User: What chemical problem does this site on a bacterial AMP-binding enzyme C-terminal domain-containing protein pose?

Advisor: Its surface mixes glutamates, exposed hydrophobic side chains and loop backbone, so a binder must replace the water around polar groups while covering the nonpolar ones. All structures and outcomes here are model predictions, and experiments might show otherwise.

User: The target is: MIICSGNNIAGPEIESVLLEHPSVLEAAVVASPDELHGMVPKAFVVVHGNHRASEDLKKELQDFVRHELARYKYPRKIEFVPELPKTSTGKIRRSELRRAEFQG
The starting binder, an 88-residue minibinder, is: SERLERRLGYLRQKIEFAVPEAKPEVQPIIRRFGERFLRYAADPNAPPVTDEEIQSAPLSDQNKRVLRNLRQQAGNLRADRIEAARAQ

Here is the predicted structure of the unmutated complex.
Amino acid sequence: MIICSGNNIAGPEIESVLLEHPSVLEAAVVASPDELHGMVPKAFVVVHGNHRASEDLKKELQDFVRHELARYKYPRKIEFVPELPKTSTGKIRRSELRRAEFQG
Amino acid sequence: SERLERRLGYLRQKIEFAVPEAKPEVQPIIRRFGERFLRYAADPNAPPVTDEEIQSAPLSDQNKRVLRNLRQQAGNLRADRIEAARAQ
Repeated sequence: MIICSGNNIAGPEIESVLLEHPSVLEAAVVASPDELHGMVPKAFVVVHGNHRASEDLKKELQDFVRHELARYKYPRKIEFVPELPKTSTGKIRRSELRRAEFQG
Repeated sequence: SERLERRLGYLRQKIEFAVPEAKPEVQPIIRRFGERFLRYAADPNAPPVTDEEIQSAPLSDQNKRVLRNLRQQAGNLRADRIEAARAQ
């Protein structure tokens, strides 16, 4: 659960919607520090095939999530990555991503 | 219902993007899997694509990763469509 400006936002809810987008292969959402909101949802996104990571795609993904959920339920930060950290069994290590966000 | 139909459209688009990403010689294989994923998502009587079928296909690891993602999305959509029908 991510608290953003007093709203409870479930990271998995955003992840599920991101994964529906045609350009998204994998996604992980964690809390990230934010001076204005305290913390915000940040998505780490692996894009599909030769789709190009860009500021345009970032905005498209944010609008996509907002359209499918609610005006405030979207990842305010997006970082495109070539891969996500995984356990030996293939599960995404969301705690590793979150720790990196809060180390400063 | 409206959201479920949009999700079916998104799945179709994802498949359309996946085909040209593959080498030409295996594109028909990817397309045939895609057709089965769409049928599985939409038709409650359609059989699933098994993990073994994907694993044994003559495809690269990256192509298999993409197919497993599509399989998961088809299964999630199918489950939600069945649940929505039961909630009536």

Binder R3, in helix 1, forms salt bridges with target E20 and E68, both helical residues. How does affinity compare after R3->Q?

Advisor: Predicted affinity is far lower, and no reliable bound arrangement emerges. Neutral glutamine probably cannot replace those charge pairs.

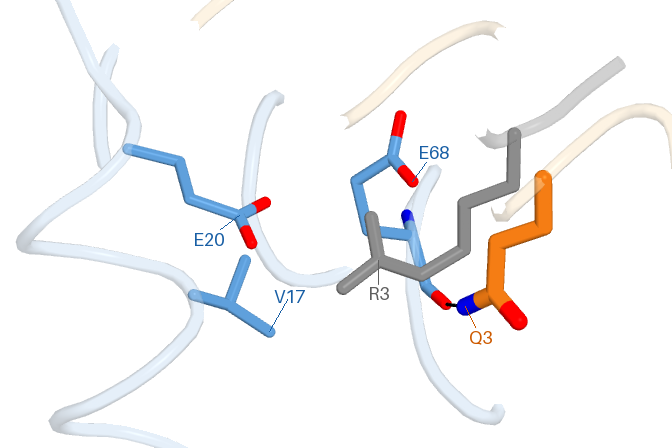
R3->Q near target V17, E20 and E68, with the old side chain gray, the new one orange and target residues blue. Here and below, any dashes link polar atoms that lie close in one sampled model; the text goes by what most predictions agree on, which may be fewer bonds.

User: Binder A18 in helix 1 grazes target H48, and Q62 in helix 4 grazes target L25. Is A18->N with Q62->Y tighter or looser?

Advisor: Tighter in the model, making this the best design so far. N18 hydrogen-bonds to target H48, and Y62 to the G49 backbone. Either or both may help by engaging that loop.

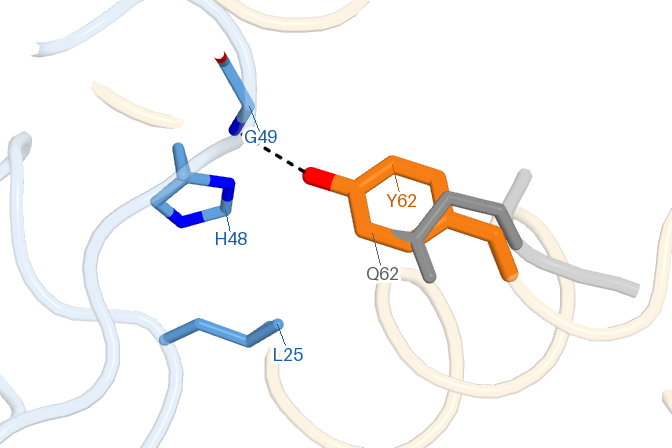
Q62->Y near target L25, H48 and G49.

User: Does R3->K, at the arginine pairing with target E20 and E68, improve binding?

Advisor: No, predicted binding is worse. K3 hydrogen-bonds to the E68 backbone but loses the salt bridges, suggesting that arginine's broad guanidinium group matters beyond its charge.

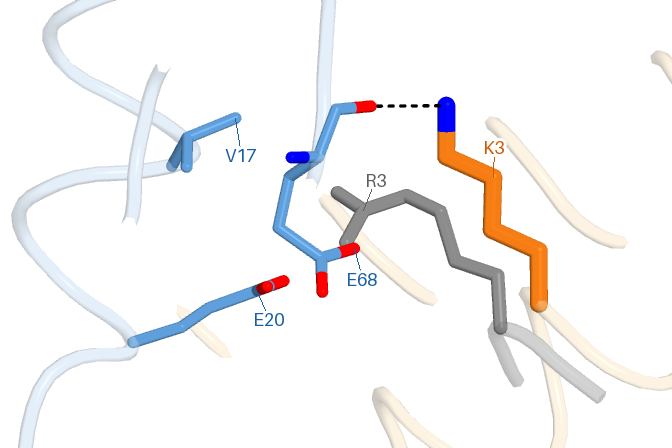
R3->K near target V17, E20 and E68.

User: Binder K14 hydrogen-bonds to the backbone of target L19, H21 and V24. In helix 4, V66 rests against target H48, and N69 bonds to the L25 backbone. Do K14->L, V66->Q and N69->M hold the target more firmly?

Advisor: Much less firmly, the model predicts, with no dependable placement. Leucine and methionine side chains cannot make those bonds, though the blame cannot be divided.

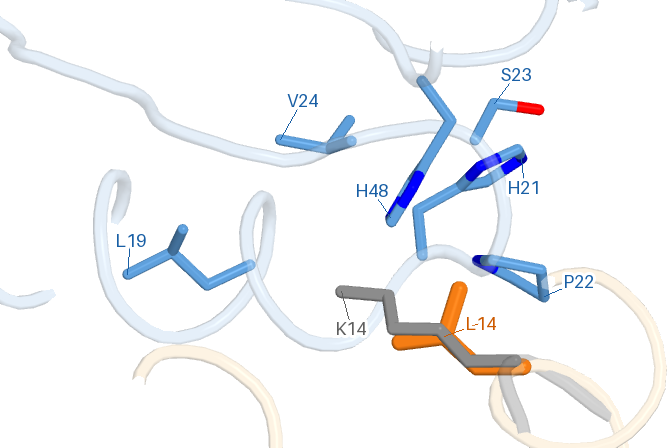
K14->L, overlaid on the earlier pose, near target L19, H21, P22 and V24.

User: In helix 1, R7 lies against target E20 in a salt bridge, and E21 hydrogen-bonds to target N50. Would R7->T with E21->T beat the best design so far?

Advisor: It is expected to fall far short, with no trustworthy docking. Both threonines may be too short for the old partners.

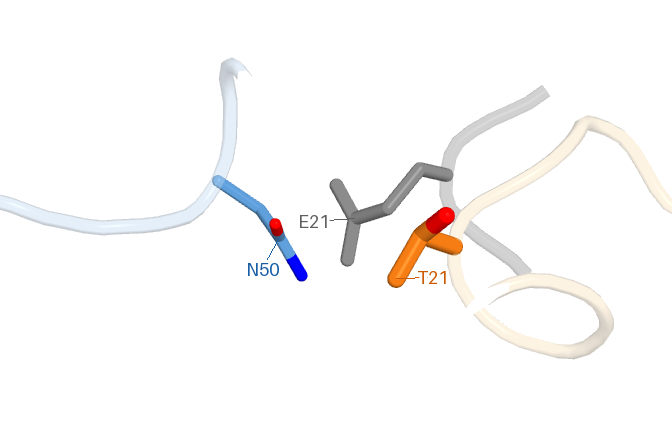
E21->T near target N50.

User: Do K14->H and E21->L, at the residues bonding to target backbone and N50 respectively, damage binding?

Advisor: Yes, predicted binding suffers badly. H14 hydrogen-bonds to target H48 instead of the backbone, and L21 only brushes H48. The lost polar contacts at either position could be responsible.

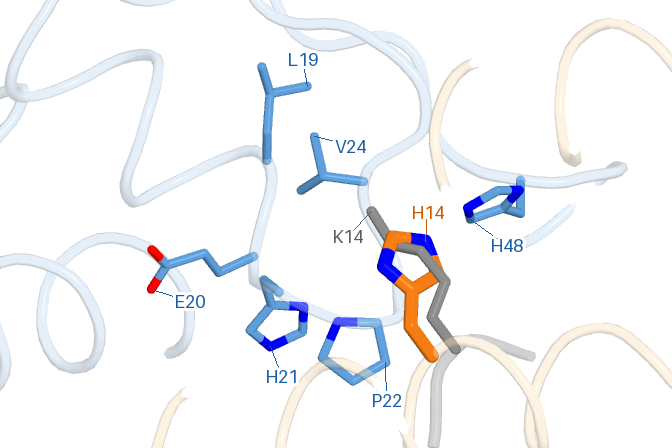
K14->H near target L19, H21, P22, V24 and H48.

User: R3 and neighboring R6 both pair with target E68, while K14 holds target backbone. How does affinity compare with R3->Q, R6->K and K14->D?

Advisor: Computed affinity is far lower, and the binding mode is uncertain. R3->Q is already costly alone, so this says little about the other substitutions.

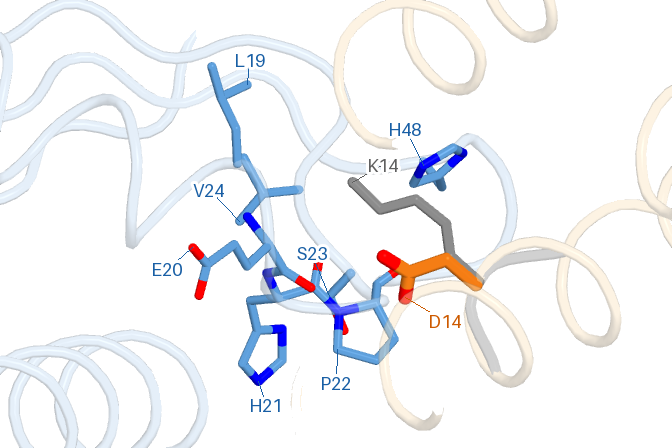
K14->D, overlaid on the earlier pose, near target L19, E20, H21 and V24.

User: Is R7->F, replacing the salt bridge partner of target E20, tighter or looser?

Advisor: Far looser by prediction, with no convincing complex. Phenylalanine offers bulk but presumably leaves the carboxylate uncompensated.

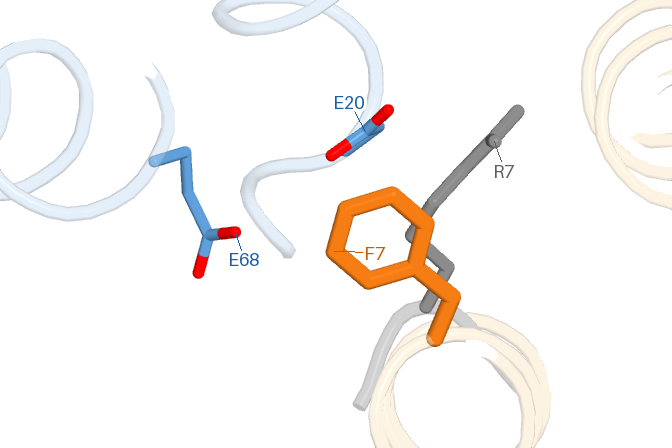
R7->F, overlaid on the earlier pose, near target E20 and E68.

User: Binder Y62 hydrogen-bonds to the target G49 backbone. Does Y62->R bind better?

Advisor: No, modelled binding is worse. R62 merely skims target L25 and V47. Tyrosine's rigid ring probably positions a donor better than flexible arginine does.

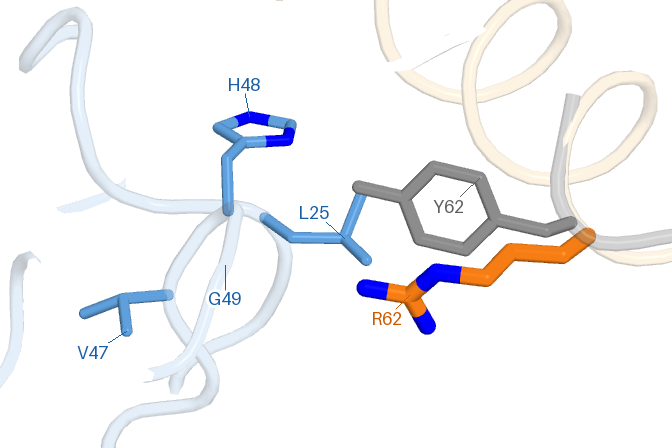
Y62->R near target L25, V47, H48 and G49.

User: Binder E21 touches and hydrogen-bonds to target N50. Does E21->D hold more firmly?

Advisor: Yes, more firmly in the prediction, and this becomes the best design so far. D21 nestles against target G49 and N50 and bonds to the N50 backbone. The shorter acid may fit this loop with less freedom to lose.

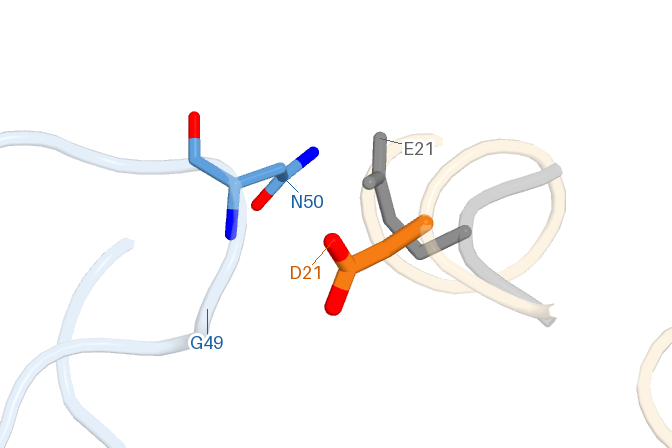
E21->D near target G49 and N50.

User: In helix 1, K14 bonds to target backbone, E16 has no stable partner, and F17 lies against target P22 and H51. Would K14->N, E16->R and F17->Q come out ahead?

Advisor: Most likely yes, by prediction, so all are carried forward. N14 bonds to the target E20 backbone, R16 stays unpartnered and Q17 grazes P22. Binder Y62 gains a bond to H48, while R3 loses its E20 salt bridge but gains a bond to the E68 backbone. These contacts don't clearly explain the gain, and no single substitution can claim it.

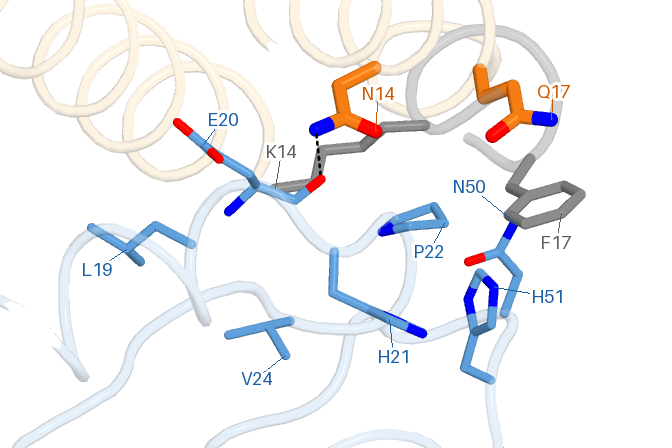
K14->N and F17->Q near target E20, P22, N50 and H51.

User: Does R7->K, at the salt bridge to target E20, damage binding?

Advisor: Yes, severely in the model. Yet K7 keeps both the packing and the salt bridge. Binder N76 loses touch with target S16, but the contacts hardly explain so large a drop.

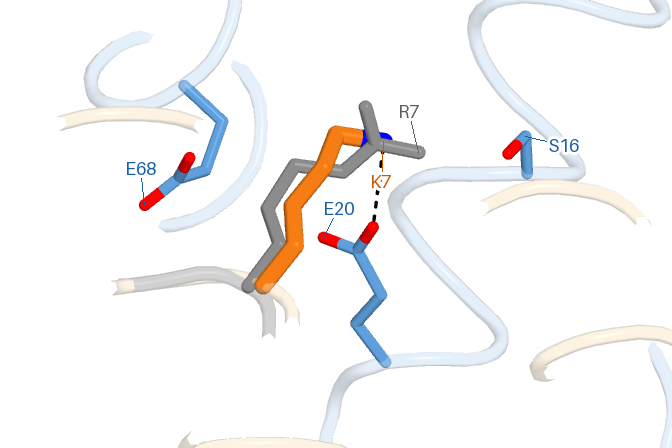
R7->K near target S16, E20 and E68.

User: Binder Y10 in helix 1 lies across target E20, F64 and E68, hydrogen-bonding to E68. Q73 in helix 4 touches E20. What happens to affinity with Y10->L and Q73->R?

Advisor: Predicted affinity falls sharply, leaving no credible arrangement. Leucine cannot bond to E68, and arginine might crowd E20, but neither effect is isolated.

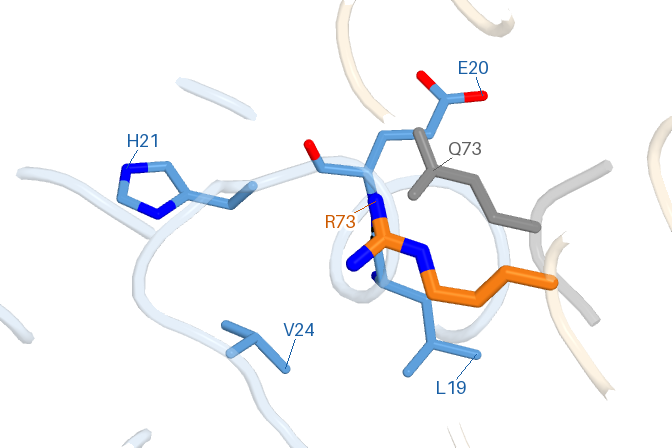
Q73->R near target L19, E20, H21 and V24.

User: Y62 bonds to target H48 and G49. In the same helix, R65 covers target L25 and pairs with E26, both strand residues, close to the like-charged K86. Is Y62->L with R65->K tighter or looser?

Advisor: Much looser, as computed, without a settled pose. Leucine lacks the hydroxyl, and lysine may pair less well with E26. Either could matter.

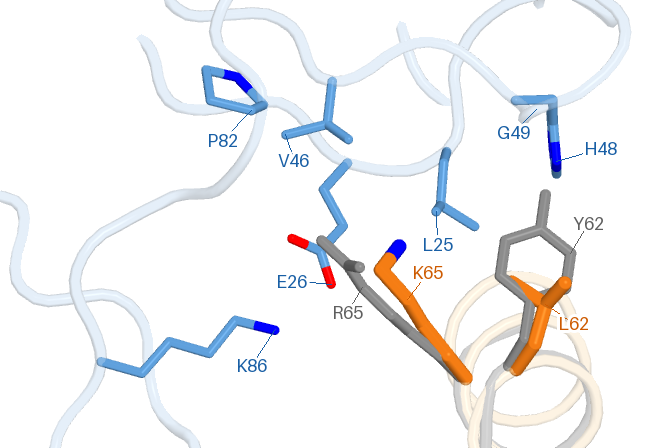
R65->K and Y62->L, overlaid on the earlier pose, near target L25, E26, H48 and G49.

User: N14 bonds to the target E20 backbone, and Y62 to H48 and G49. Do N14->Y and Y62->M improve binding?

Advisor: No, predicted binding is far worse, and the placement is unreliable. Tyrosine may be too bulky at 14, while methionine gives up the hydroxyl at 62.

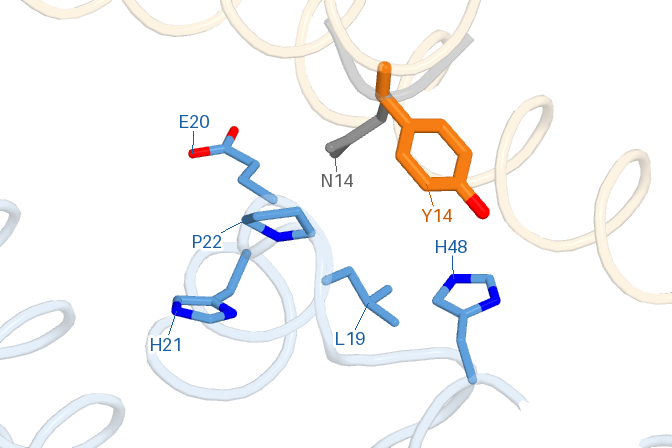
N14->Y, overlaid on the earlier pose, near target E20, P22 and H48.

User: Does R7->T by itself, at the contact with target E20, hold more firmly?

Advisor: No, far less firmly in the model, with no clear docking. Threonine probably lacks the reach and charge. This substitution could account for the earlier loss alongside E21->T.

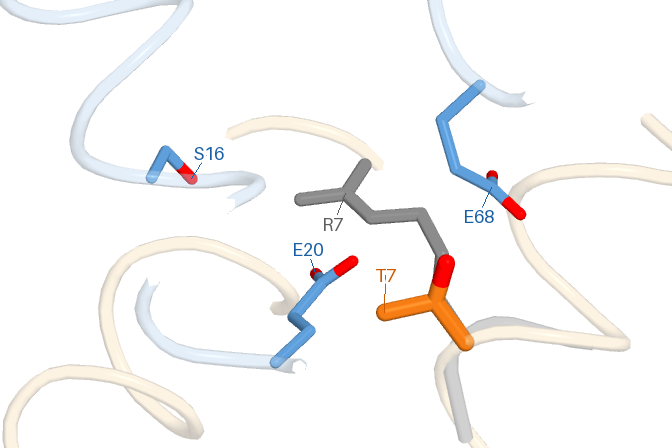
R7->T, overlaid on the earlier pose, near target S16, E20 and E68.

User: R7 pairs with target E20, Q17 grazes P22, and N18 bonds to the P22 backbone and touches H48. Would R7->V, Q17->L and N18->E beat the best design so far?

Advisor: This candidate is predicted to fall well short, with no dependable complex. Given the other results at 7, losing arginine may be enough.

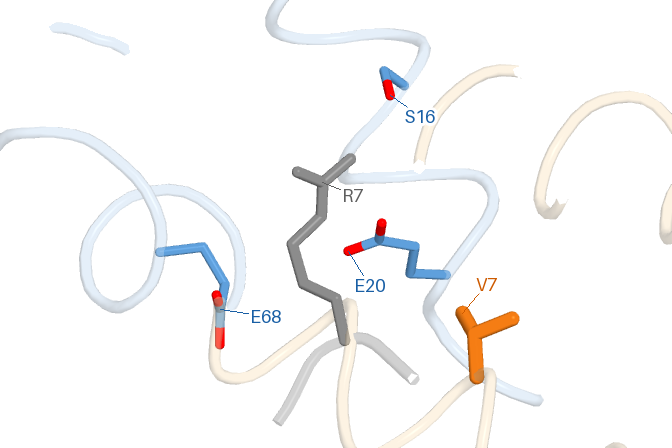
R7->V, overlaid on the earlier pose, near target S16, E20 and E68.

User: Does R65->H, at the residue spanning target L25 and E26, damage binding?

Advisor: Yes, predicted binding suffers greatly, and no reliable pose remains. Shorter, mostly neutral histidine probably cannot sustain the E26 salt bridge, which seems to outweigh any relief from repulsion by K86.

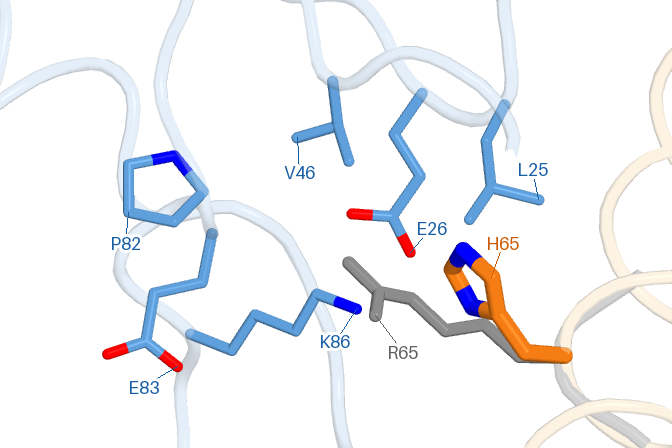
R65->H, overlaid on the earlier pose, near target L25, E26 and K86.

User: Y10 rests on target E20, F64 and E68 and hydrogen-bonds to E68. How does affinity compare after Y10->R?

Advisor: Predicted affinity is higher, and the substitution is kept. R10 still lies against E20 and F64 and now forms salt bridges with E20 and E68, while Y62 settles onto L25. Arginine appears to preserve flat packing while adding complementary charge.

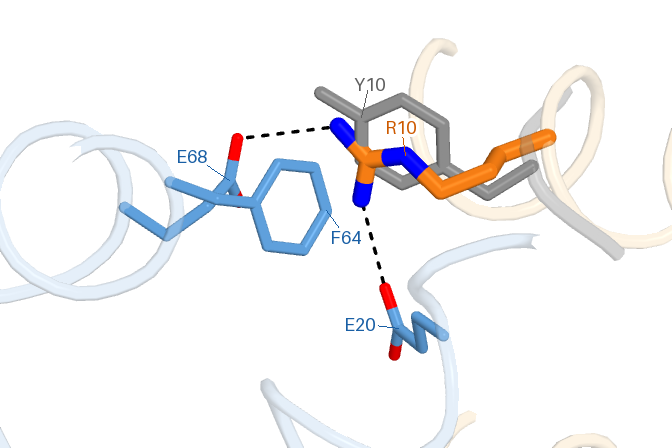
Y10->R near target E20, F64 and E68.

User: Which design is best overall?

Advisor: The one carrying Y10->R, K14->N, E16->R, F17->Q, A18->N, E21->D and Q62->Y. Its predicted binding is far better than the start's, with a confidently modelled interface.

Its sequence is: SERLERRLGRLRQNIRQNVPDAKPEVQPIIRRFGERFLRYAADPNAPPVTDEEIQSAPLSDYNKRVLRNLRQQAGNLRADRIEAARAQ

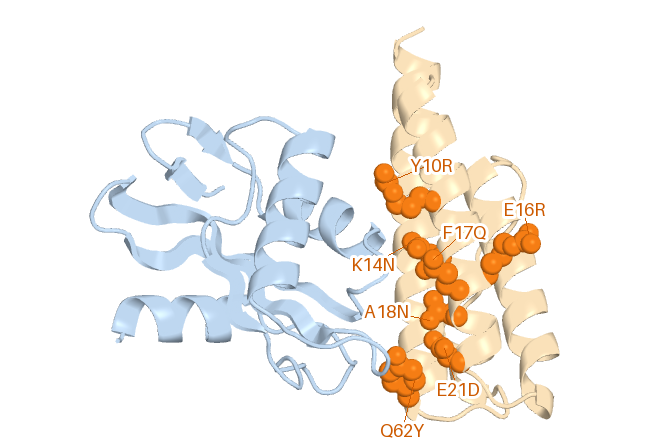
The final complex, with the target pale blue, the binder pale orange and side chains changed from the start as orange spheres.

User: What does this target want from a binder?

Advisor: The predictions favor arginines at binder positions 3, 7 and 10 facing target E20 and E68, and at 65 facing L25 and E26. At the target's H48 to N50 loop, they favor tyrosine at 62 and a short acid, aspartate, at 21. Binder N14, N69 and Q73 bond to target backbone, and V66 covers H48, though none is tested alone.

The predictions argue against neutral replacements for the arginines at 3, 7 and 65, and against arginine at 62. Even lysine falls short at 3 and 7, so the side chain's shape seems to matter along with its charge.